Interviewer: The target is a type II toxin-antitoxin system VapC family toxin from Mesorhizobium.

Target sequence: MRDLPSDIDADVVIEVSRLIDDAEVLLPLPVHELVKRIRTTMQARLSDHAIEELVVEMASTRGLPMVFDNV

Starting binder sequence: MSEEEEEEELREEIRELKRQKRRLESLLNNPDFLRENIGDYFEYYRIKNGGEPPTEEELRRQEDRFYRIVENAIEKVERRIEELERMLSQ

Co-folded model of the target and the binder:
Amino acid sequence: MRDLPSDIDADVVIEVSRLIDDAEVLLPLPVHELVKRIRTTMQARLSDHAIEELVVEMASTRGLPMVFDNV
Amino acid sequence: MSEEEEEEELREEIRELKRQKRRLESLLNNPDFLRENIGDYFEYYRIKNGGEPPTEEELRRQEDRFYRIVENAIEKVERRIEELERMLSQ
């Protein structure tokens, strides 16, 4: 199920951007680790997939390599 | 905490918010790059879950949504900066 734009709080966007900025020194970005940190920090009403999409969108726009842990 | 220390904390927060604003604004400068890379991710995710690759229309809507979300975040950061600067001027 696709998350609606109304479910994404600007505070989540700001925090995700900040966490990616802090993580840029350790590439490739560990996407699922960042998702977990955002989940525990923000208590956002978003699914893990919605948070992952946001991380991927931001990292992709910045041209950052990513790694996904599917196990 | 002294008043001087409180004002310095506000100035530090303003500087951090301005840095965050610049980082968010930079996301709006790479529109073609986003669509290419997001397509690869959404295709991967859909196939992993037994679905079909996204259509061009779906990718366009996702891209538009992302830019709108970023713009909203920039506006919120701008309003927060203005609020803190007003507190310093009082």

Designer: All the structures and effects discussed here come from computation, not from experiment.

Interviewer: The first mutant changes the binder's F to S at position 66 and K to V at position 76, both in helix 3. F66 rests against target L54, E57 and M58, while K76 touches target A10 and forms a salt bridge with D11. What happens?

Designer: Predicted binding is greatly reduced, and the binder has no reliable placement. Serine cannot fill a phenyl ring's space and valine cannot pair with aspartate, so either loss could be responsible.

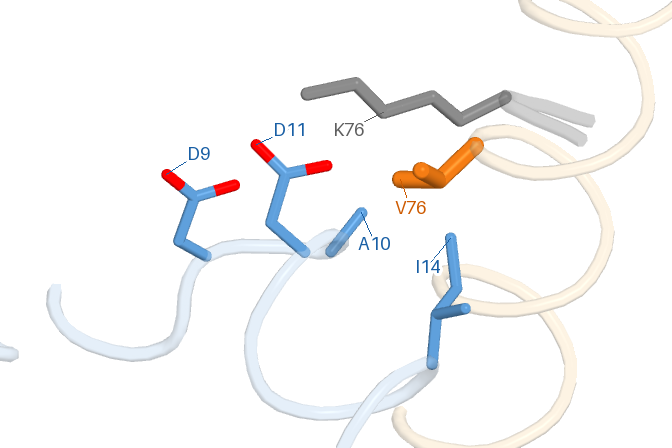
K to V at position 76, overlaid on the parent's pose, with the old side chain gray, the new one orange and target D9, A10, D11 and I14 blue. Throughout, dashed lines are the polar contacts of just the one model drawn; the text goes by what most predictions agree on, which may be fewer bonds.

Interviewer: In helix 1, what about L to N at position 24 and S to E at position 26? L24 grazes target V13, I14 and S17, and S26 has no consistent partner.

Designer: Predicted binding falls sharply, with no dependable pose. Such light contacts don't explain it, though leucine may support the binder's own helical bundle.

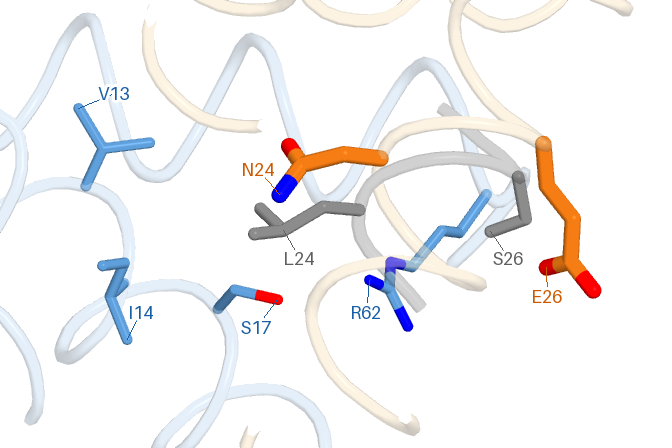
L to N at position 24 and S to E at position 26, overlaid on the parent's pose near target V13, I14, S17 and R62.

Interviewer: Next come L to T at position 27 and F to L at position 66. L27, in helix 1, lies against target M58, T61 and R62, so both old residues touch M58.

Designer: The result is a large reduction in predicted binding. T27 reaches only target T61, and L66 only E57. Both smaller side chains let go of M58, which suggests that this greasy patch needs covering.

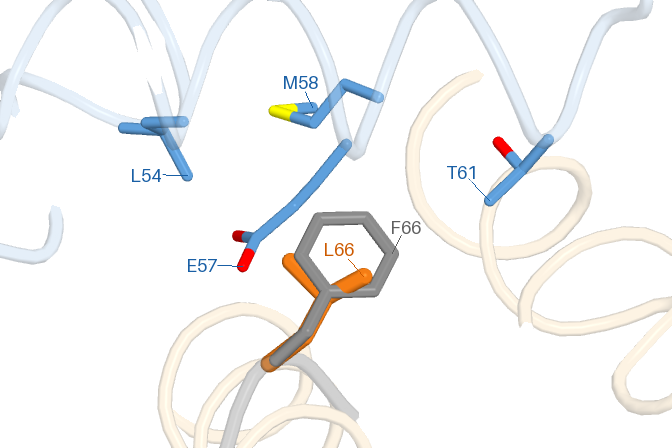
F to L at position 66, with target L54, E57, M58 and T61.

Interviewer: Suppose F to L at position 66 comes with Y to S at position 44, a helix 2 site with no regular target contact.

Designer: Predicted binding is again much reduced, and the pose is uncertain. Suspicion falls on losing the ring at 66, although Y44 could matter to the fold.

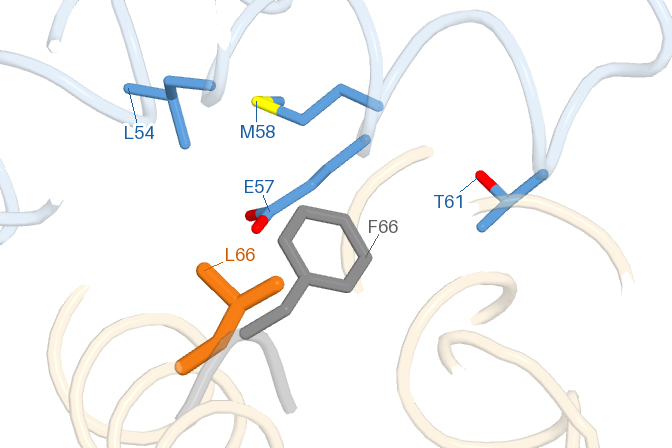
F to L at position 66, beside target L54, E57, M58 and T61.

Interviewer: How about E to A at position 16 and I to L at position 69? E16, in helix 1, brushes target R18, and I69, in helix 3, sits against target I8 and V13.

Designer: Predicted binding is essentially unchanged, so the parent stays. A16 has no steady partner, and L69 keeps target I8 but not V13. Leucine probably preserves enough hydrophobic bulk.

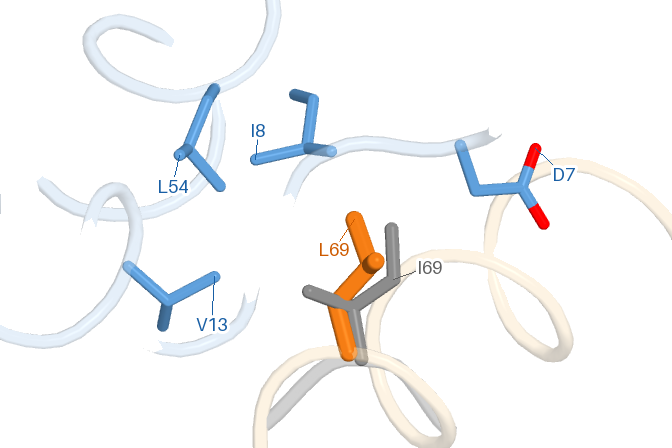
I to L at position 69, with target D7, I8, V13 and L54.

Interviewer: Now take F to K at position 42 and R to L at position 61. F42, in helix 2, leans on target E53, while the binder's R61 has no stable target contact.

Designer: This mutant has greatly reduced predicted binding and no trustworthy pose. Lysine might seem to suit a glutamate, but the ring may supply packing that a charge cannot replace. The mutation at 61 could also contribute.

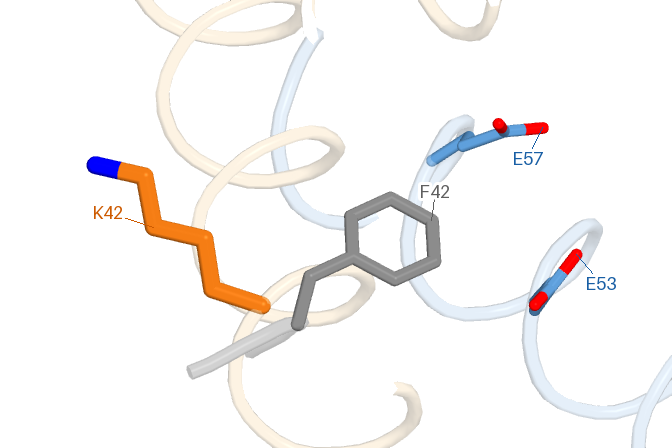
F to K at position 42, overlaid on the parent's pose near target E53 and E57.

Interviewer: What of N to G at position 37 and R to Y at position 80? N37, in helix 2, contacts target S60, and R80, in helix 3, holds nothing steadily.

Designer: Predicted binding is improved, and this becomes the parent. G37 only skims target S60, while Y80 makes a hydrogen bond to target D11. That bond may help, or glycine may ease the fit near S60, but the effects can't be separated.

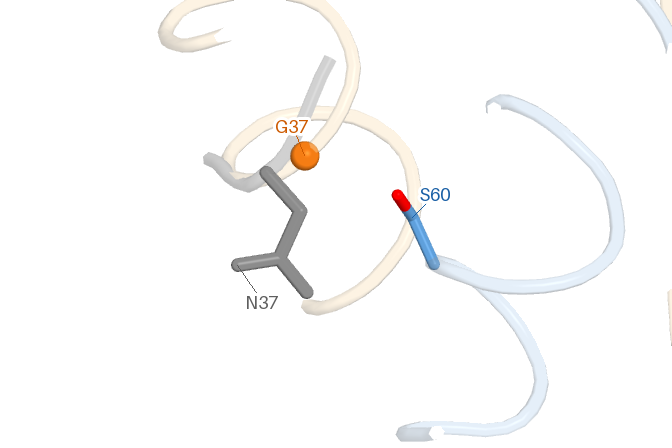
N to G at position 37, with target S60.

Interviewer: On that parent, consider F to K at position 66 and R to W at position 68. F66 covers the patch around target M58, and R68 just reaches target D7.

Designer: A steep drop in predicted binding follows, with no credible placement. Despite target E57 nearby, lysine is probably a poor substitute for a broad nonpolar ring. The bulky tryptophan may add trouble.

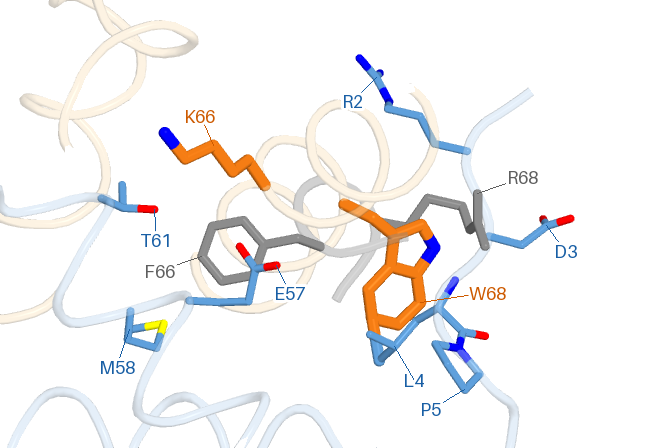
F to K at position 66 and R to W at position 68, with target R2, D3, L4, P5, E57, M58 and T61.

Interviewer: And E to K at position 16, by target R18, with F to Q at position 66, on that same M58 patch?

Designer: Predicted binding is far weaker, and no pose is dependable. Position 16 accepts alanine in an earlier mutant, so polar glutamine at 66 is the likelier cause, though lysine could repel target R18.

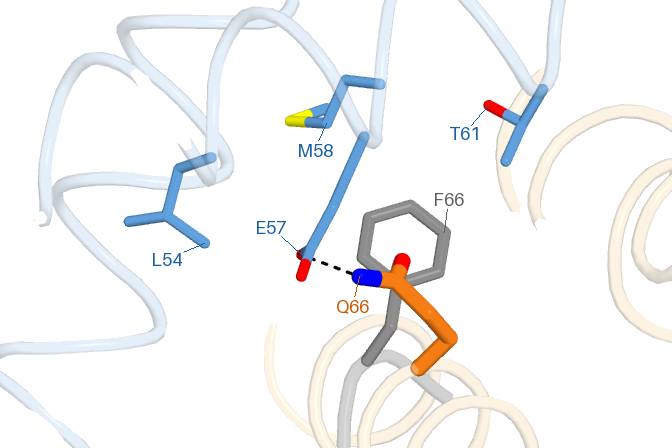
F to Q at position 66, with target L54, E57, M58 and T61.

Interviewer: Another mutant has R to Y at position 23 and R to M at position 65. R23, in helix 1, forms salt bridges with target D21 and E24 and lies against the like-charged R62. R65, in helix 3, pairs with target D7.

Designer: Predicted binding is heavily reduced, leaving the placement unclear. Both replacements are neutral, so this acidic target plausibly favors a positive charge at one or both sites.

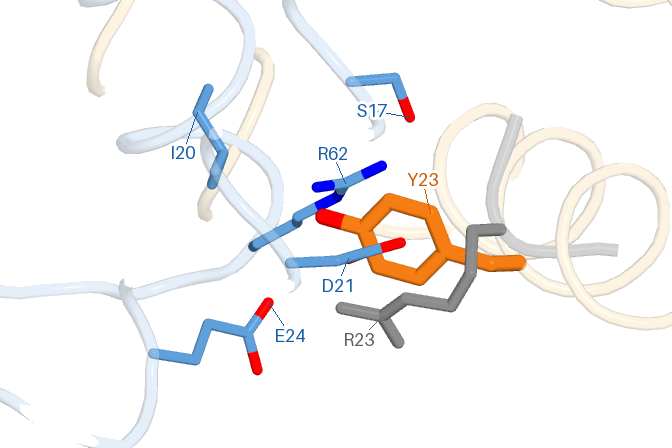
R to Y at position 23, overlaid on the parent's pose near target S17, I20, D21, E24 and R62.

Interviewer: In helix 2, what about Y to L at position 41 and Y to M at position 45? Y41 nestles among target H49, E52, V56 and F68, with a hydrogen bond to E52. Y45 rests on target H49.

Designer: They reduce predicted binding by a wide margin. L41 now meets target E53, V56 and E57, and M45 meets E53. Leucine has neither the reach nor the hydroxyl of tyrosine, which may explain losing target F68 and the bond to E52.

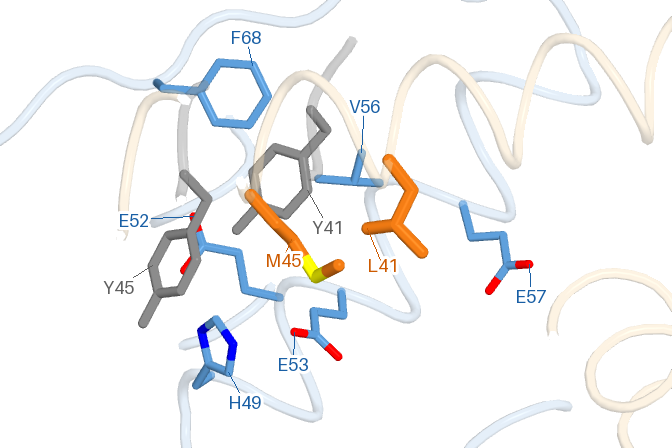
Y to L at position 41 and Y to M at position 45, with target H49, E52, E53, V56, E57 and F68.

Interviewer: Then there is Y to Q at position 45, on target H49, with K to R at position 76. K76 touches target A10 and I14 and pairs with D11.

Designer: Here predicted binding is improved, and both mutations are carried forward. Q45 hardly meets target H49, and R76 keeps the D11 salt bridge. The binder's R23 and N30 gain hydrogen bonds involving the backbone, with target R62 and T61 respectively, while Y80 loses its bond to D11. Arginine's broad charged tip may suit aspartate, but neither mutation is isolated. The ring at 45 looks dispensable, pointing to Y41 in the previous mutant.

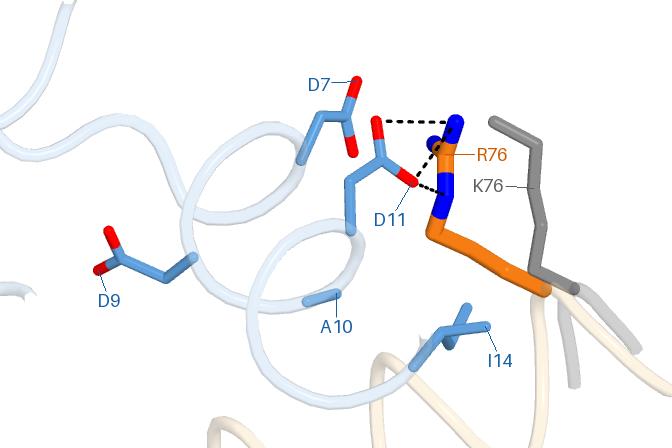
K to R at position 76, with target D7, D9, A10, D11 and I14.

Interviewer: What follows from R to E at position 35 and V to Y at position 70? R35, in helix 2, has no lasting target contact, and V70, in helix 3, grazes target V13.

Designer: Predicted binding is strongly reduced. E35 finds no partner, while Y70 presses against target M58 and T61 and hydrogen bonds to T61. The binder shifts and its L27 loses M58, so the large ring may crowd an occupied patch.

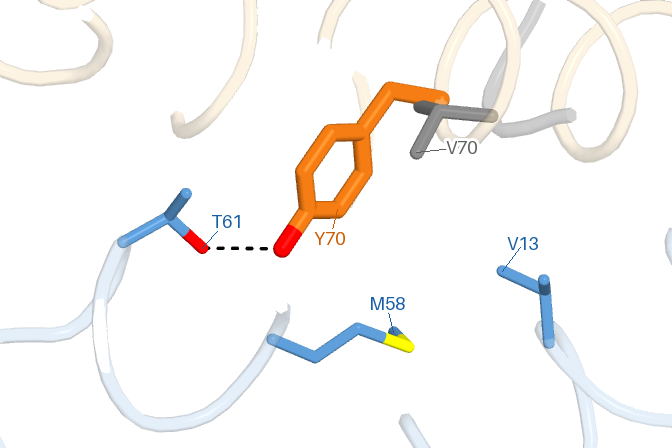
V to Y at position 70, with target V13, M58 and T61.

Interviewer: Within helix 3, take Q to K at position 62 and A to G at position 73. Q62 hydrogen bonds to target E53 and E57, and A73 fits against target A10, V13 and I14.

Designer: Predicted binding stays about level, and the parent is kept. K62 forms a salt bridge with target E53, while G73 only brushes alanine's partners. Both mutations may be mild, or a gain may offset a loss.

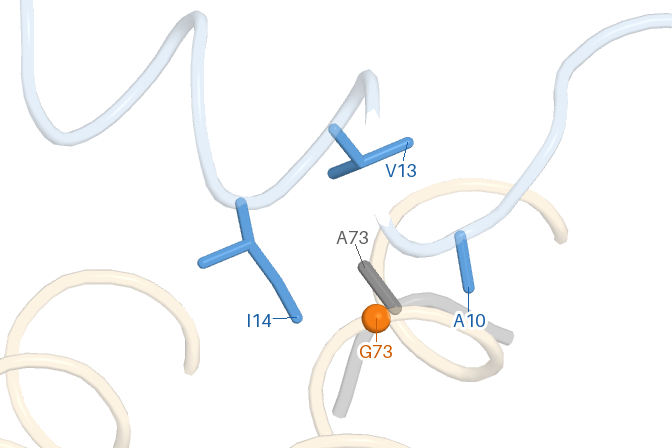
A to G at position 73, with target A10, V13 and I14.

Interviewer: What if E to A at position 36 accompanies F to L at position 66? E36 has no consistent target partner, and in this parent F66 contacts target E57 and M58.

Designer: There is a major reduction in predicted binding, with no reliable pose. Since E36 holds nothing, the missing ring is the more plausible cause.

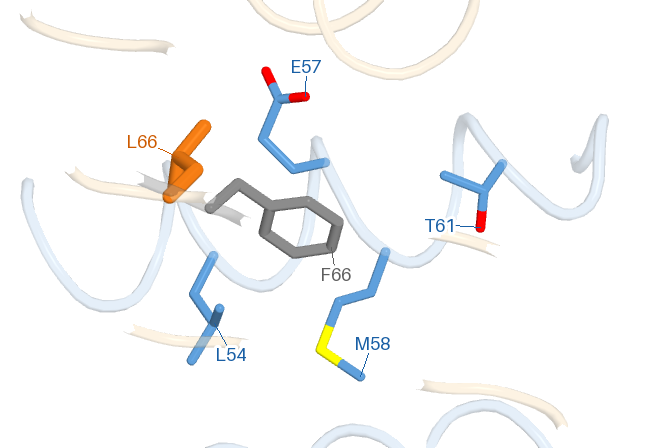
F to L at position 66, near target L54, E57, M58 and T61.

Interviewer: How do N to D at position 30 and F to V at position 33 fare? N30, in the loop before helix 2, hydrogen bonds to the backbone of target T61, and F33, in that helix, rests on T61.

Designer: Predicted binding is much reduced. D30 loses steady contact, V33 still touches target T61, and the binder shifts. Aspartate lacks asparagine's side-chain hydrogen donor and brings negative charge toward an acidic target, while valine is smaller and less suited to a helix. Either could matter.

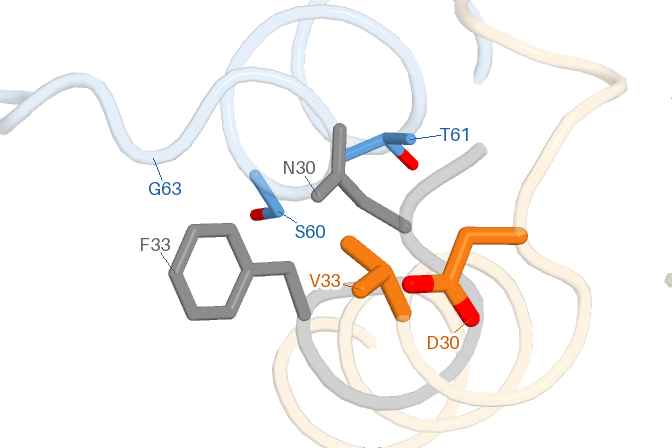
F to V at position 33 and N to D at position 30, with target S60, T61 and G63.

Interviewer: And F to L at position 33, again on target T61, with Y to L at position 80, which now has no steady partner?

Designer: No appreciable change in predicted binding results, so the parent remains. L33 keeps target T61 and L80 stays free, suggesting that neither site needs a ring. The binder's N30 loses its hydrogen bond here too, so that loss alone is unlikely to explain the previous outcome.

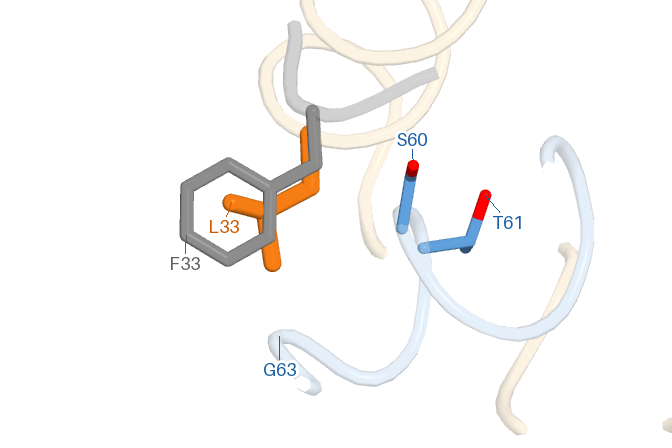
F to L at position 33, with target S60, T61 and G63.

Interviewer: What about F to L at position 66, against target E57 and M58, with N to L at position 72, which lightly touches target A10?

Designer: Predicted binding is greatly reduced. L66 retains only target E57, and L72 skims target S6 and A10. Position 66 never changes alone, but every mutant lacking its phenylalanine falls sharply, which suggests that the ring is needed.

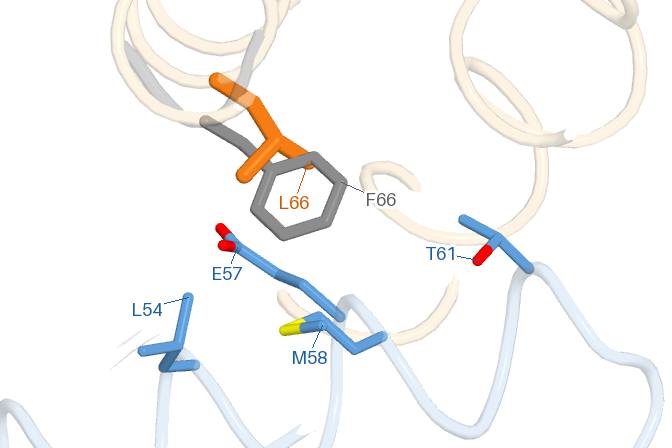
F to L at position 66, shown with target L54, E57, M58 and T61.

Interviewer: Which design comes out best overall?

Designer: The one with N to G at position 37, Y to Q at position 45, K to R at position 76 and R to Y at position 80. Its predicted binding is greatly improved over the start, and its interface is confidently modelled.

Final binder sequence: MSEEEEEEELREEIRELKRQKRRLESLLNNPDFLREGIGDYFEYQRIKNGGEPPTEEELRRQEDRFYRIVENAIERVERYIEELERMLSQ

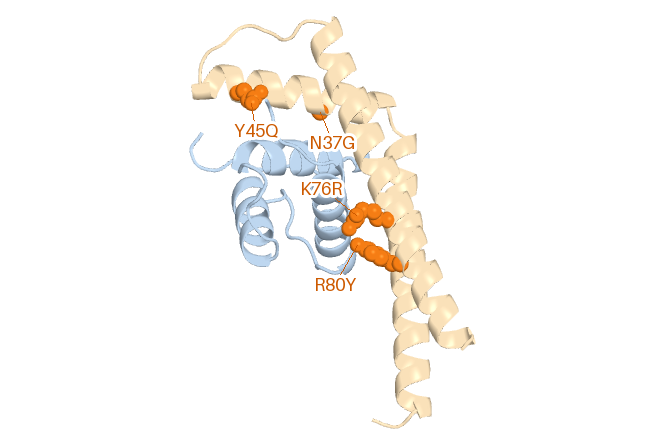
The whole final complex, with the target pale blue, the binder pale orange and side chains that differ from the start as orange spheres.

Interviewer: So what does this target want from a binder?

Designer: The predictions most consistently favor phenylalanine at binder position 66, over target E57 and M58, with L27 also covering M58. They favor tyrosine at 41, reaching target E52 and F68, and probably F42 and L24 as well. Positive side chains at 23, 65 and 76 suit the target's acidic residues, which in the final model are D21, E53 and D11 respectively. Position 62 takes glutamine or lysine near target E53, 33 takes phenylalanine or leucine, and 69 takes isoleucine or leucine.

Because the mutations come in pairs, each assignment is an inference. Still, the predictions argue against smaller or polar residues at 66, shrinking 27 or 41, removing the arginines at 23 and 65 together, crowding position 70, and combining aspartate at 30 with valine at 33.